Researcher: How does a small protein grip a helical surface where leucines and other greasy side chains lie among acids and arginines? That is the problem posed by RspR, an HTH-type transcriptional repressor from Synergistales.

The target sequence is: MITLELLGKEWGESVRDWTFRTILYNLVNLVLPPGSAVSENDVAAALGTSRTPVREAFIRLAQDGLLVVYPQKGTYVSLVDEHRVEEGRYLRLCLEMHTMELACEIRTPEDLVALETNLRLQRLAVDEKKPSRFFCLDEDFHRLVFAACGKERIWEAIRKMSSHFDRVRMLSLHATDWEKIIAQHHFLLEVISTRNHWKAREAVSEHLTKVNYDLGKLRREYPSYFRTTQGR

The starting binder, an 84-residue minibinder, is: MSVREEIIDLIEELVRYYLRGEISARHFFLLIYQMMRFGFDPEELLDAAKAAAEAYAKRHPGSPDRDFFRELYEEIEKLRRRRR

Co-folded model of the target and the binder:
């Protein structure tokens, strides 16, 4: 018997989309940790839904590399693959560097209020020790930068390719220093607020490069979650 | 300071941003609804916004905020309908 966090349905959301979004949330937030066994029946029971949307979600998640089917052994949550993590990090780095530069030029006062509000909420999530809430606010901070530039659909595309990176980011919230992440977000906001386009690339590079350097630490702290380097 | 008190302070600041013309009513309500995605009760937040606006109006008698109060009432009613 497994217990999952259940997301509320969004307006107009189909059972199929809700099921996928909820399973993905539990994978990213490590409720279903890397290496754990999962079955369609157990997940359907935990979500209170039929097996059909769960099976569809499992097929998509296997295609995305988040689930692995072993013949005669069952389905497992995939181990962290550092190559896939790097793909997500690289995509964000490249697109966010240019989007931050643009935000420095075109952001409005309303954009700054939204970003500032988000950072205050991030602080509250840290103070309450709510890593899933902090993670969602972190995601929303970066979405707001893209939205300020009229590029929110590009952020949605990044989200679709970032699930492997996102698991590592979530794992780091359980293991490492949230204060550095918040400080980097404040620096990003300062760069946007002062329109300092020369610092924009540096700020993004340091923010996303720092996450990469934490992989060695996370592998040492959670060795069973990571693929071995020899077994690549 | 409690998390509830911090949220109320944030709502009061957002109301002041609106009343000073620094954000639109549309953006104010978008921010309130975004907080819902992070576990905050938007009806409670809108009630706090109403109280903050009423307190501001007492201190600044020339404030022309009838449209803001009407919009707050309408948004609170929308949320109550959806909770069924």
């Amino acid at each position: 018997m497994i217990t999952l966090e259940l997301l509320g349905k969004e307006w107009g959301e189909s059972v199929r989309d809700w099921t996928f979004r909820t399973i993905l949330y539990n994978l990213v937030n490590l409720v279903l940790p890397p290496g754990s066994a999962v079955s369609e029946n157990d997940v359907a029971a935990a979500l209170g839904t039929s097996r059909t949307p769960v099976r569809e979600a499992f097929i998509r998640l296997a295609q995305d590399g988040l689930l692995v089917v072993y013949p005669q052994k069952g389905t497992y949550v995939s181990l962290v693959d550092e190559h896939r993590v790097e793909e997500g990090r690289y995509l964000r780095l490249c697109l966010e560097m240019h989007t931050m530069e643009l935000a420095c030029e075109i952001r409005t006062p309303e954009d700054l209020v939204a970003l500032e509000t988000n950072l205050r909420l991030q602080r509250l999530a840290v103070d309450e020790k709510k890593p899933s809430r902090f993670f969602c606010l972190d995601e929303d901070f970066h979405r707001l930068v893209f939205a300020a530039c009229g590029k929110e659909r590009i952020w949605e595309a990044i989200r679709k390719m970032s699930s492997h990176f996102d698991r590592v980011r979530m794992l780091s919230l359980h293991a490492t220093d949230w204060e550095k992440i918040i400080a980097q977000h404040h620096f990003l906001l300062e760069v946007i607020s002062t329109r300092n386009h020369w610092k924009a690339r540096e700020a993004v590079s340091e923010h996303l490069t720092k996450v990469n350097y934490d992989l060695g630490k996370l592998r040492r702290e959670y060795p069973s979650y990571f693929r071995t380097t020899q077994g690549r | 300071m409690s998390v509830r008190e911090e949220i109320i302070d944030l709502i009061e600041e957002l109301v002041r941003y609106y009343l000073r013309g620094e954000i639109s009513a549309r953006h104010f309500f978008l921010l309130i609804y975004q907080m819902m995605r992070f576990g905050f009760d938007p009806e409670e937040l809108l009630d706090a916004a109403k109280a903050a606006a009423e307190a501001y109006a007492k201190r600044h008698p020339g404030s022309p905020d009838r449209d803001f109060f009407r919009e707050l009432y309408e948004e609170i009613e929308k949320l109550r309908r959806r909770r069924r």

Modeller: It has to cover the greasy patches while leaving the charges with partners or water. Every structure and binding outcome here is a computational estimate, and none has been measured. Each variant is built on the current lead and compared with it.

Researcher: Take valine in place of the binder's Leu14, which only grazes the target's Val113 and Thr117.

Modeller: That variant is predicted to bind more weakly, and no reliable pose emerges. Valine is shorter and less suited to a helix, so it may loosen the binder's first helix.

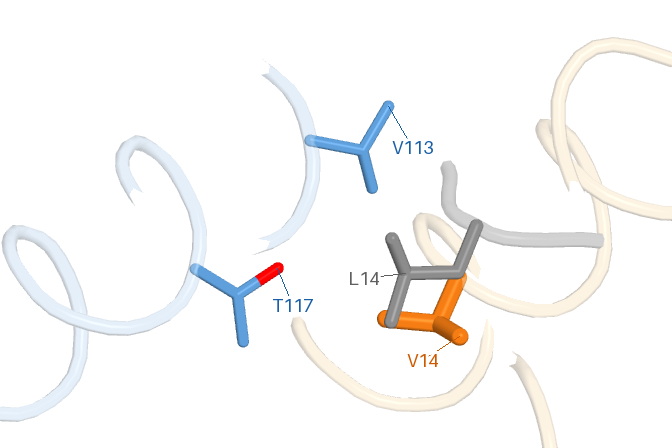
Valine in place of Leu14 near Val113 and Thr117, with the old side chain gray, the new one orange and target residues blue. In every panel, a dashed line is a polar contact in that particular model; the text counts only contacts that most of the models share.

Researcher: What about threonine in place of Ile23, with glycine in place of Arg37? The loop isoleucine rests on the target's Glu110 and Val113, and the arginine pairs with its Glu10.

Modeller: Weaker binding is predicted, again with an uncertain pose. Threonine offers less greasy surface, while glycine removes a charge and can destabilize the second helix. Either could be responsible.

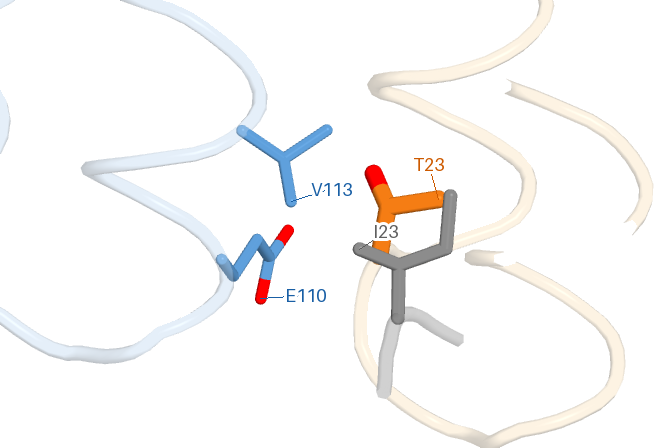
Threonine in place of Ile23, beside the target's Glu110 and Val113.

Researcher: And lysine in place of His27, a second-helix residue that lies against the target's Glu110 and hydrogen-bonds to it?

Modeller: This one is predicted to bind more tightly and becomes the current lead. Lysine still leans on Glu110, though the hydrogen bond goes. A dependable positive charge probably suits this acidic spot better than a mostly neutral histidine.

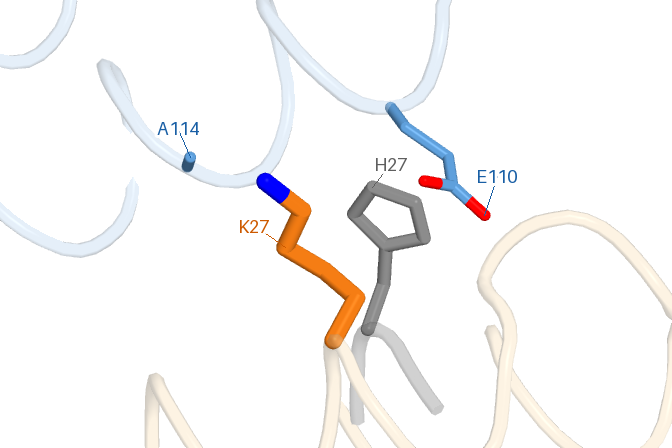
Lysine in place of His27, with the target's Glu110 and Ala114.

Researcher: Consider arginine in place of Tyr33 and tyrosine in place of Arg37. Tyr33 has no lasting target contact, and Arg37 now pairs with the target's Asp140.

Modeller: The pair is predicted to bind more tightly, so both mutations join the current lead. Tyr37 covers the target's Cys136, Leu137 and Asp140, hydrogen-bonds to Asp140, and makes a backbone hydrogen bond with Arg133. Elsewhere, the binder's Lys27 gains a salt bridge to Asp111, and its Gln34 a hydrogen bond to Asn118. A ring with a polar tip plausibly suits this mixed patch, but Arg33, though it finds no steady partner here, may also contribute.

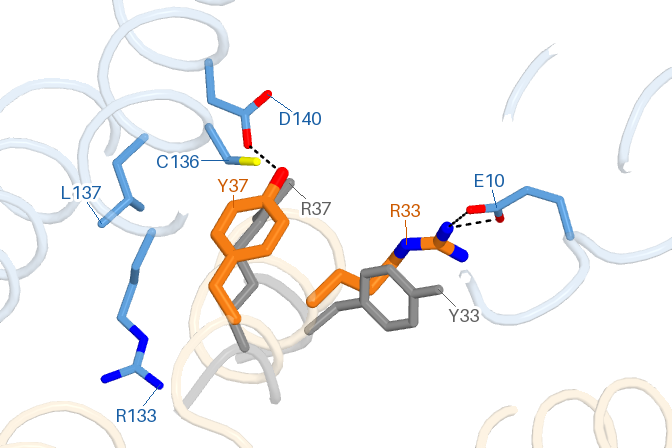
Tyrosine in place of Arg37 and arginine in place of Tyr33, with the target's Glu10, Arg133, Cys136, Leu137 and Asp140.

Researcher: How about lysine in place of Glu22 and glutamate in place of Arg82? Glu22 brushes the target's Glu110 from a loop. Arg82, in the fourth helix, touches its Trp11 and pairs with its Glu10.

Modeller: Together they are predicted to bind more weakly. Lys22 only skims the target's Pro109 and Glu110, and Glu82 keeps no steady contact. The binder shifts, and its Lys27 loses Asp111. Repulsion between Glu82 and the target's Glu10 is one possible cause.

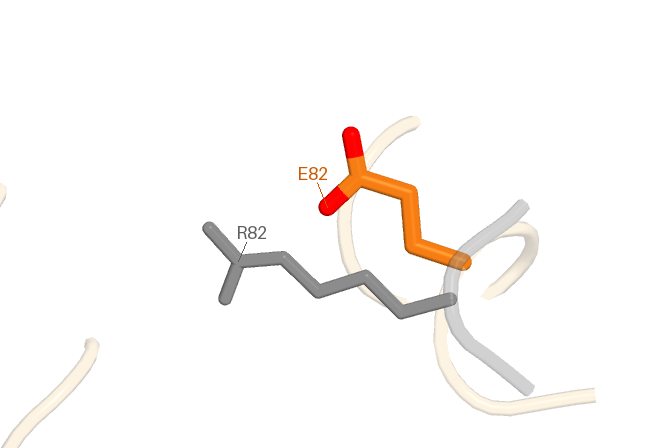
Glutamate in place of Arg82, with no target residue close enough to draw.

Researcher: Suppose we have leucine in place of Glu13 and leucine in place of Phe38. The binder's Glu13 pairs with the target's Arg120, and Phe38 nestles among its Leu121, Leu124, Ala125, Glu128, Arg133 and Leu137.

Modeller: The prediction is much weaker binding, without a trustworthy pose. Leucine can form no salt bridge and has less bulk than the ring, so two anchors may be compromised at once.

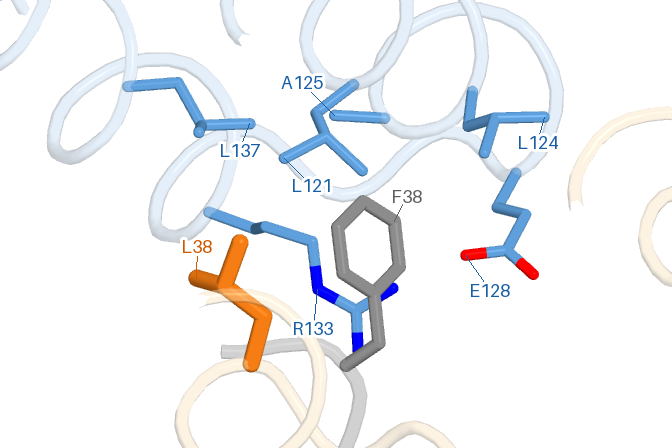
Leucine in place of Phe38, amid the target's Leu121, Leu124, Ala125, Glu128, Arg133 and Leu137.

Researcher: What does asparagine in place of Gly62 do? That loop glycine makes no regular contact with the target.

Modeller: The variant is predicted to bind more weakly. Asn62 stays clear of the target too, yet the binder's Gln34 loses its hold on Asn118 and Asp140. The contacts don't explain how a remote mutation does that.

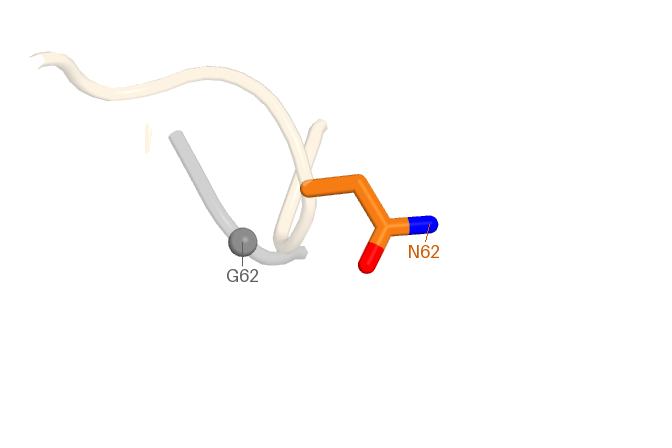
Asparagine in place of Gly62, with no target residue within drawing range.

Researcher: In the first helix, take asparagine in place of Val3 and leucine in place of Glu6. The old residues lie against the target's Glu128 and Leu124, respectively.

Modeller: Binding is predicted to be far weaker, and the pose is unresolved. Asparagine gives up a greasy contact, and leucine removes a charge that may favor this watery rim, but their effects can't be separated.

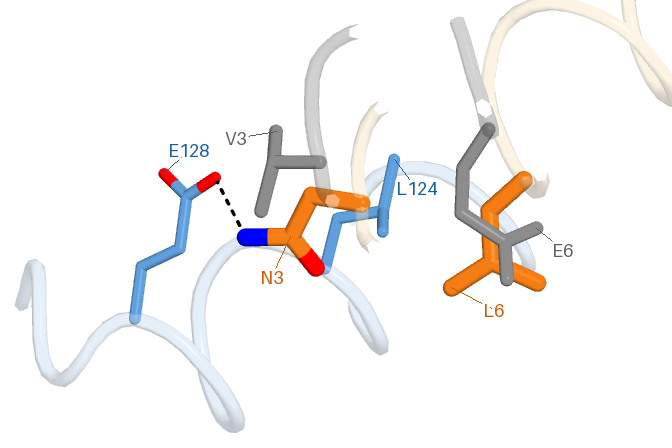
Asparagine in place of Val3 and leucine in place of Glu6, near the target's Leu124 and Glu128.

Researcher: And leucine in place of Lys27, with tyrosine in place of Leu31? Lys27 touches the target's Glu110 and Ala114 and pairs with Asp111, while Leu31 covers Ala114 and Thr117.

Modeller: They are predicted to bind much more weakly. Leu27 keeps the packing but cannot form the salt bridge. Tyr31 reaches the target's Leu121 and hydrogen-bonds to the backbone of Ala114, while the binder's Met35 loses Leu121 and its Gln34 loses Asn118. The missing charge, crowding by the ring, or both may outweigh the new contacts.

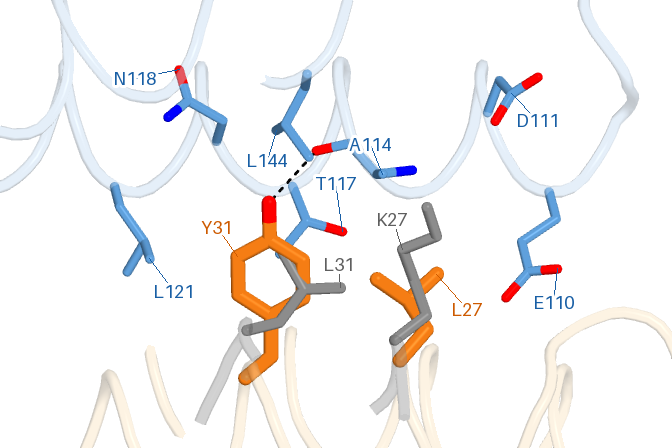
Leucine in place of Lys27 and tyrosine in place of Leu31, facing target residues including Glu110, Asp111, Ala114, Thr117 and Leu121.

Researcher: What of phenylalanine in place of Leu10 and tyrosine in place of Arg82? The binder's Leu10 sits against the target's Arg120 and Leu121, and Arg82 still meets its Glu10 and Trp11.

Modeller: No convincing pose forms, and the variant is predicted to bind far more weakly. A rigid ring may not fit where Leu10 does, though Tyr82 could also play a part.

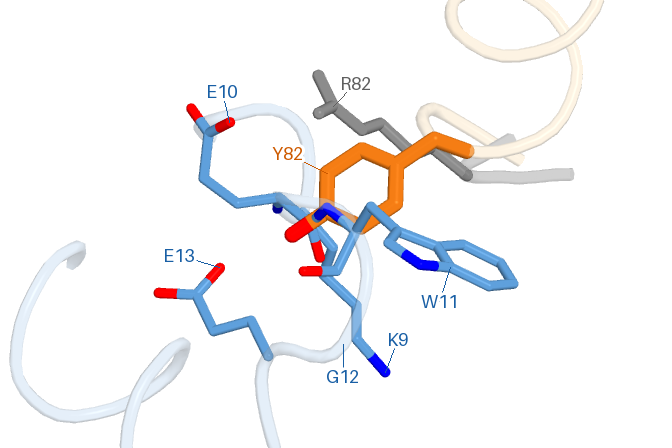
Tyrosine in place of Arg82, overlaid near the target's Lys9, Glu10 and Trp11.

Researcher: Take asparagine in place of Gln34, which hydrogen-bonds to the target's Asn118 and touches its Asp140.

Modeller: It is predicted to bind more weakly. Asn34 holds neither contact. The amide is the same but the chain is one carbon shorter, so reach is the likely issue.

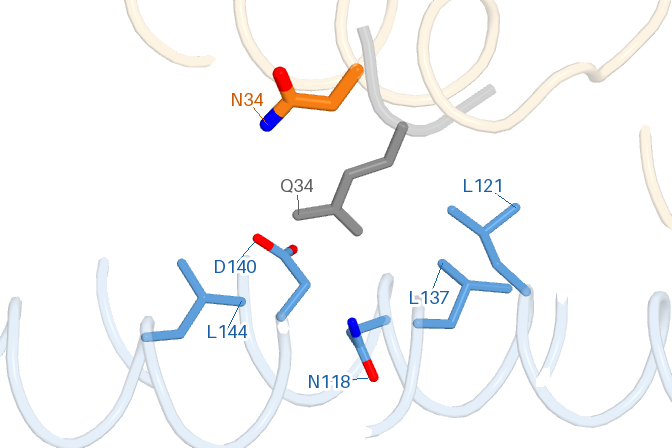
Asparagine in place of Gln34, with target residues including Asn118 and Asp140.

Researcher: How does serine in place of Ile23 fare, given that the isoleucine lies on the target's Glu110 and Val113?

Modeller: This single mutation is predicted to bind much more weakly, with no dependable pose. Small, polar serine probably leaves Val113 uncovered, consistent with the earlier threonine variant.

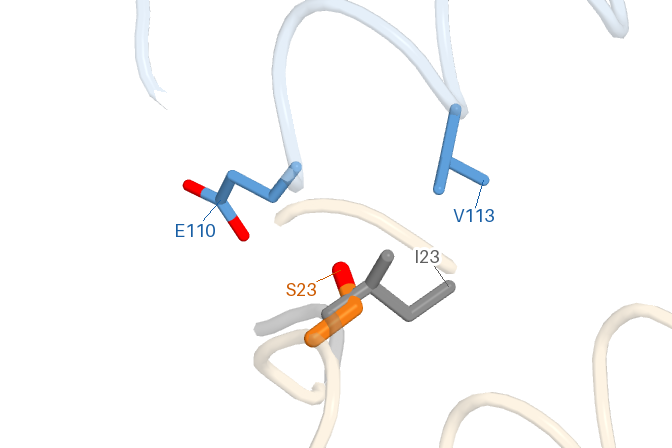
Serine in place of Ile23, overlaid beside the target's Glu110 and Val113.

Researcher: Now combine asparagine in place of Val3 with leucine in place of Phe38. Val3 touches the target's Glu128, and Phe38 fills the patch around its Leu121, Leu124 and Leu137.

Modeller: Much weaker binding is predicted, in a shifted pose. Asn3 gains Leu124 and a hydrogen bond to Glu128, but Leu38 packs only against Leu137, with a backbone hydrogen bond to Arg133. The binder's Lys27 also loses Asp111. An underfilled patch is plausible, although neither mutation appears alone.

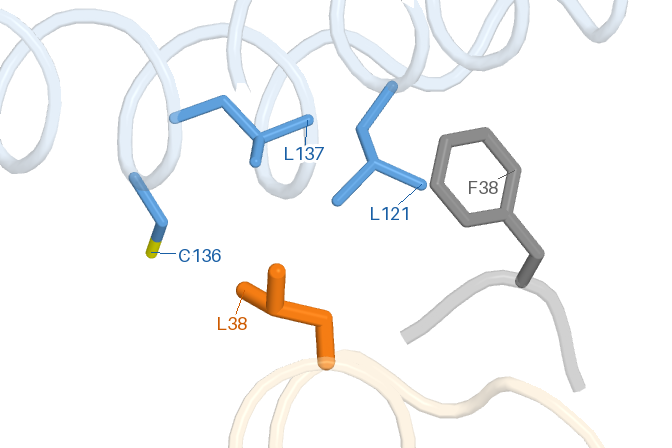
Leucine in place of Phe38, with the target's Leu121, Cys136 and Leu137.

Researcher: What about tryptophan in place of Ile7 and arginine in place of Ile23? Ile7 meets the target's Leu124, and Ile23 its Glu110 and Val113.

Modeller: That combination is predicted to bind far more weakly, and its placement is uncertain. Tryptophan may be too bulky, and arginine may cover Val113 poorly despite the acid next door.

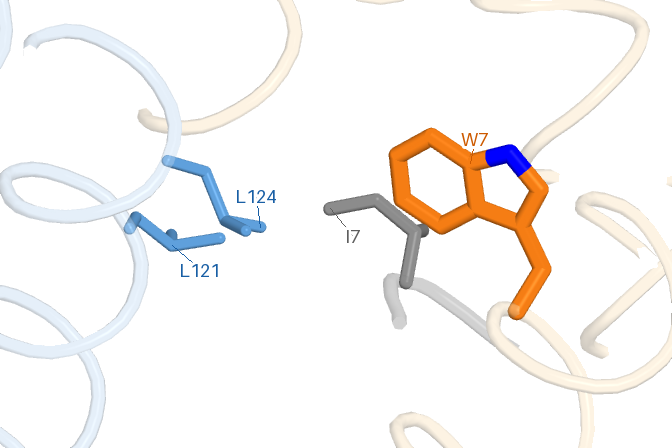
Tryptophan in place of Ile7, overlaid near the target's Leu121 and Leu124.

Researcher: Consider arginine in place of Glu6 and alanine in place of Arg82. Glu6 leans on the target's Leu124, while Arg82 touches its Trp11 and pairs with its Glu10.

Modeller: These are predicted to bind more tightly, and both enter the current lead. Arg6 keeps Leu124 and adds a salt bridge to the target's Asp127, while Ala82 just grazes its Lys9. Arginine's long stem and positive tip seem suited to a leucine beside an acid, though the credit can't be divided. Arg82's contacts appear dispensable in this setting.

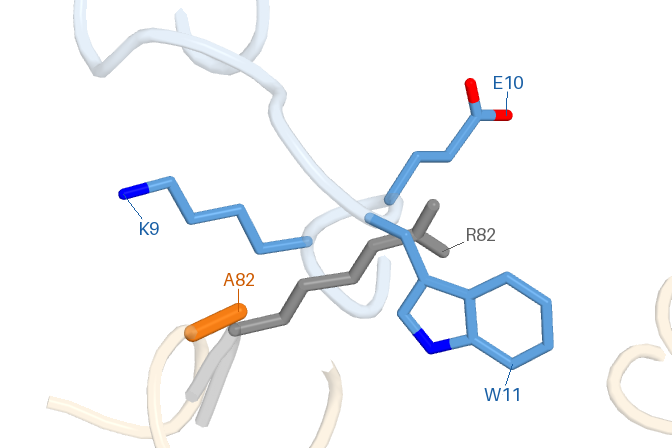
Alanine in place of Arg82, near the target's Lys9, Glu10 and Trp11.

Researcher: And lysine in place of Glu77, with arginine in place of Lys78? Neither fourth-helix residue steadily touches the target.

Modeller: Binding is predicted to be much weaker. The new residues make no lasting contact either, but the pose moves and the binder's Leu14 and Leu31 come off Thr117. The contacts leave the cause of that shift unexplained.

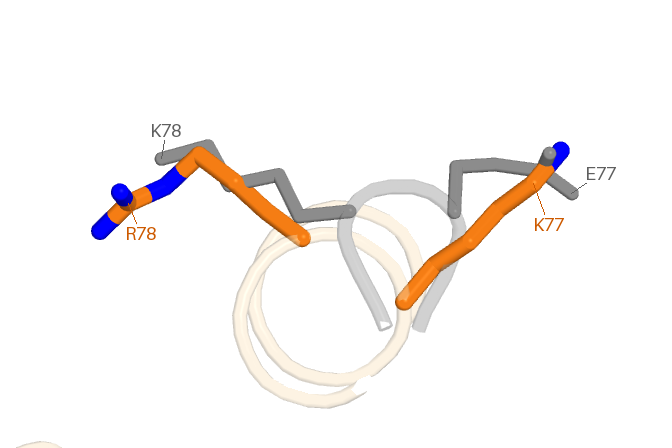
Lysine in place of Glu77 and arginine in place of Lys78, with no target residue near enough to show.

Researcher: Take tryptophan in place of Arg6 and histidine in place of Phe38. Arg6 touches the target's Leu124 and pairs with Asp127, and Phe38 sits among its Leu121, Leu124, Ala125, Arg133 and Leu137.

Modeller: The variant is predicted to bind far more weakly. Trp6 lies on the target's Arg123 and Leu124, without the salt bridge. As the binder shifts, His38 moves toward Cys136 and hydrogen-bonds to Asp140, leaving Leu121, Leu124 and Ala125. The lost charge pair and a more polar ring could both matter.

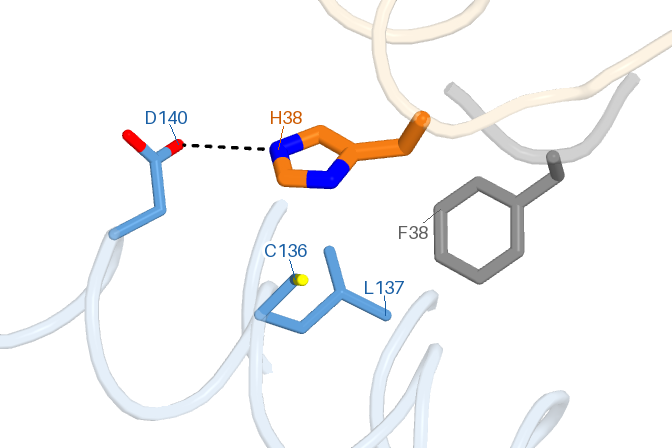
Histidine in place of Phe38, with the target's Cys136, Leu137 and Asp140.

Researcher: Which design comes out best overall?

Modeller: The current lead, carrying Arg6, Lys27, Arg33, Tyr37 and Ala82. It is predicted to bind far more tightly than the start, with a confidently modelled interface in which Arg33 now pairs with the target's Glu10.

Its sequence is: MSVRERIIDLIEELVRYYLRGEISARKFFLLIRQMMYFGFDPEELLDAAKAAAEAYAKRHPGSPDRDFFRELYEEIEKLRRARR

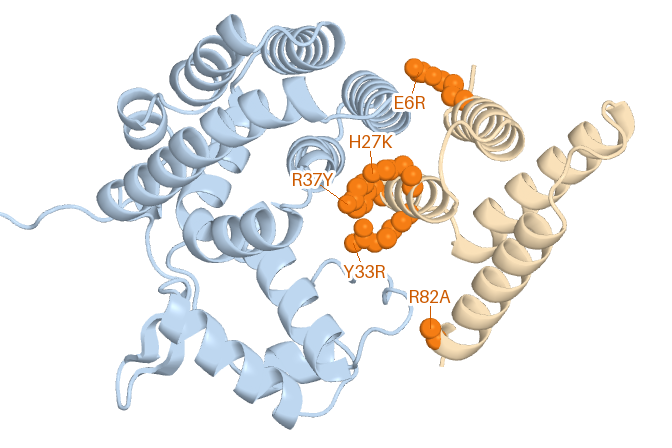
The final complex, with the target pale blue, the binder pale orange and side chains that differ from the start as orange spheres.

Researcher: So what does this target want from a binder?

Modeller: The predictions favor a greasy strip along the binder's first two helices. Ile23 covers the target's Val113, Leu14 and Leu31 meet Thr117, Leu10 and Met35 meet Leu121, Ile7 meets Leu124, and Phe38 fills the patch between Leu121 and Leu137.

Around that strip, they favor long side chains with matching polar tips: the binder's Lys27 for Asp111, Arg6 for Asp127, Glu13 for Arg120, Gln34 for Asn118 and Tyr37 for Asp140.

They disfavor shortening the binder's residue 14 or 34, or making 23 small and polar. With less certainty, because the mutations come in pairs, they argue against replacing Phe38, putting rings at 7, 10 or 31, and losing the charges at 6, 13 or 27. Even positions away from the target, such as 62, 77 and 78, cannot be assumed free to change.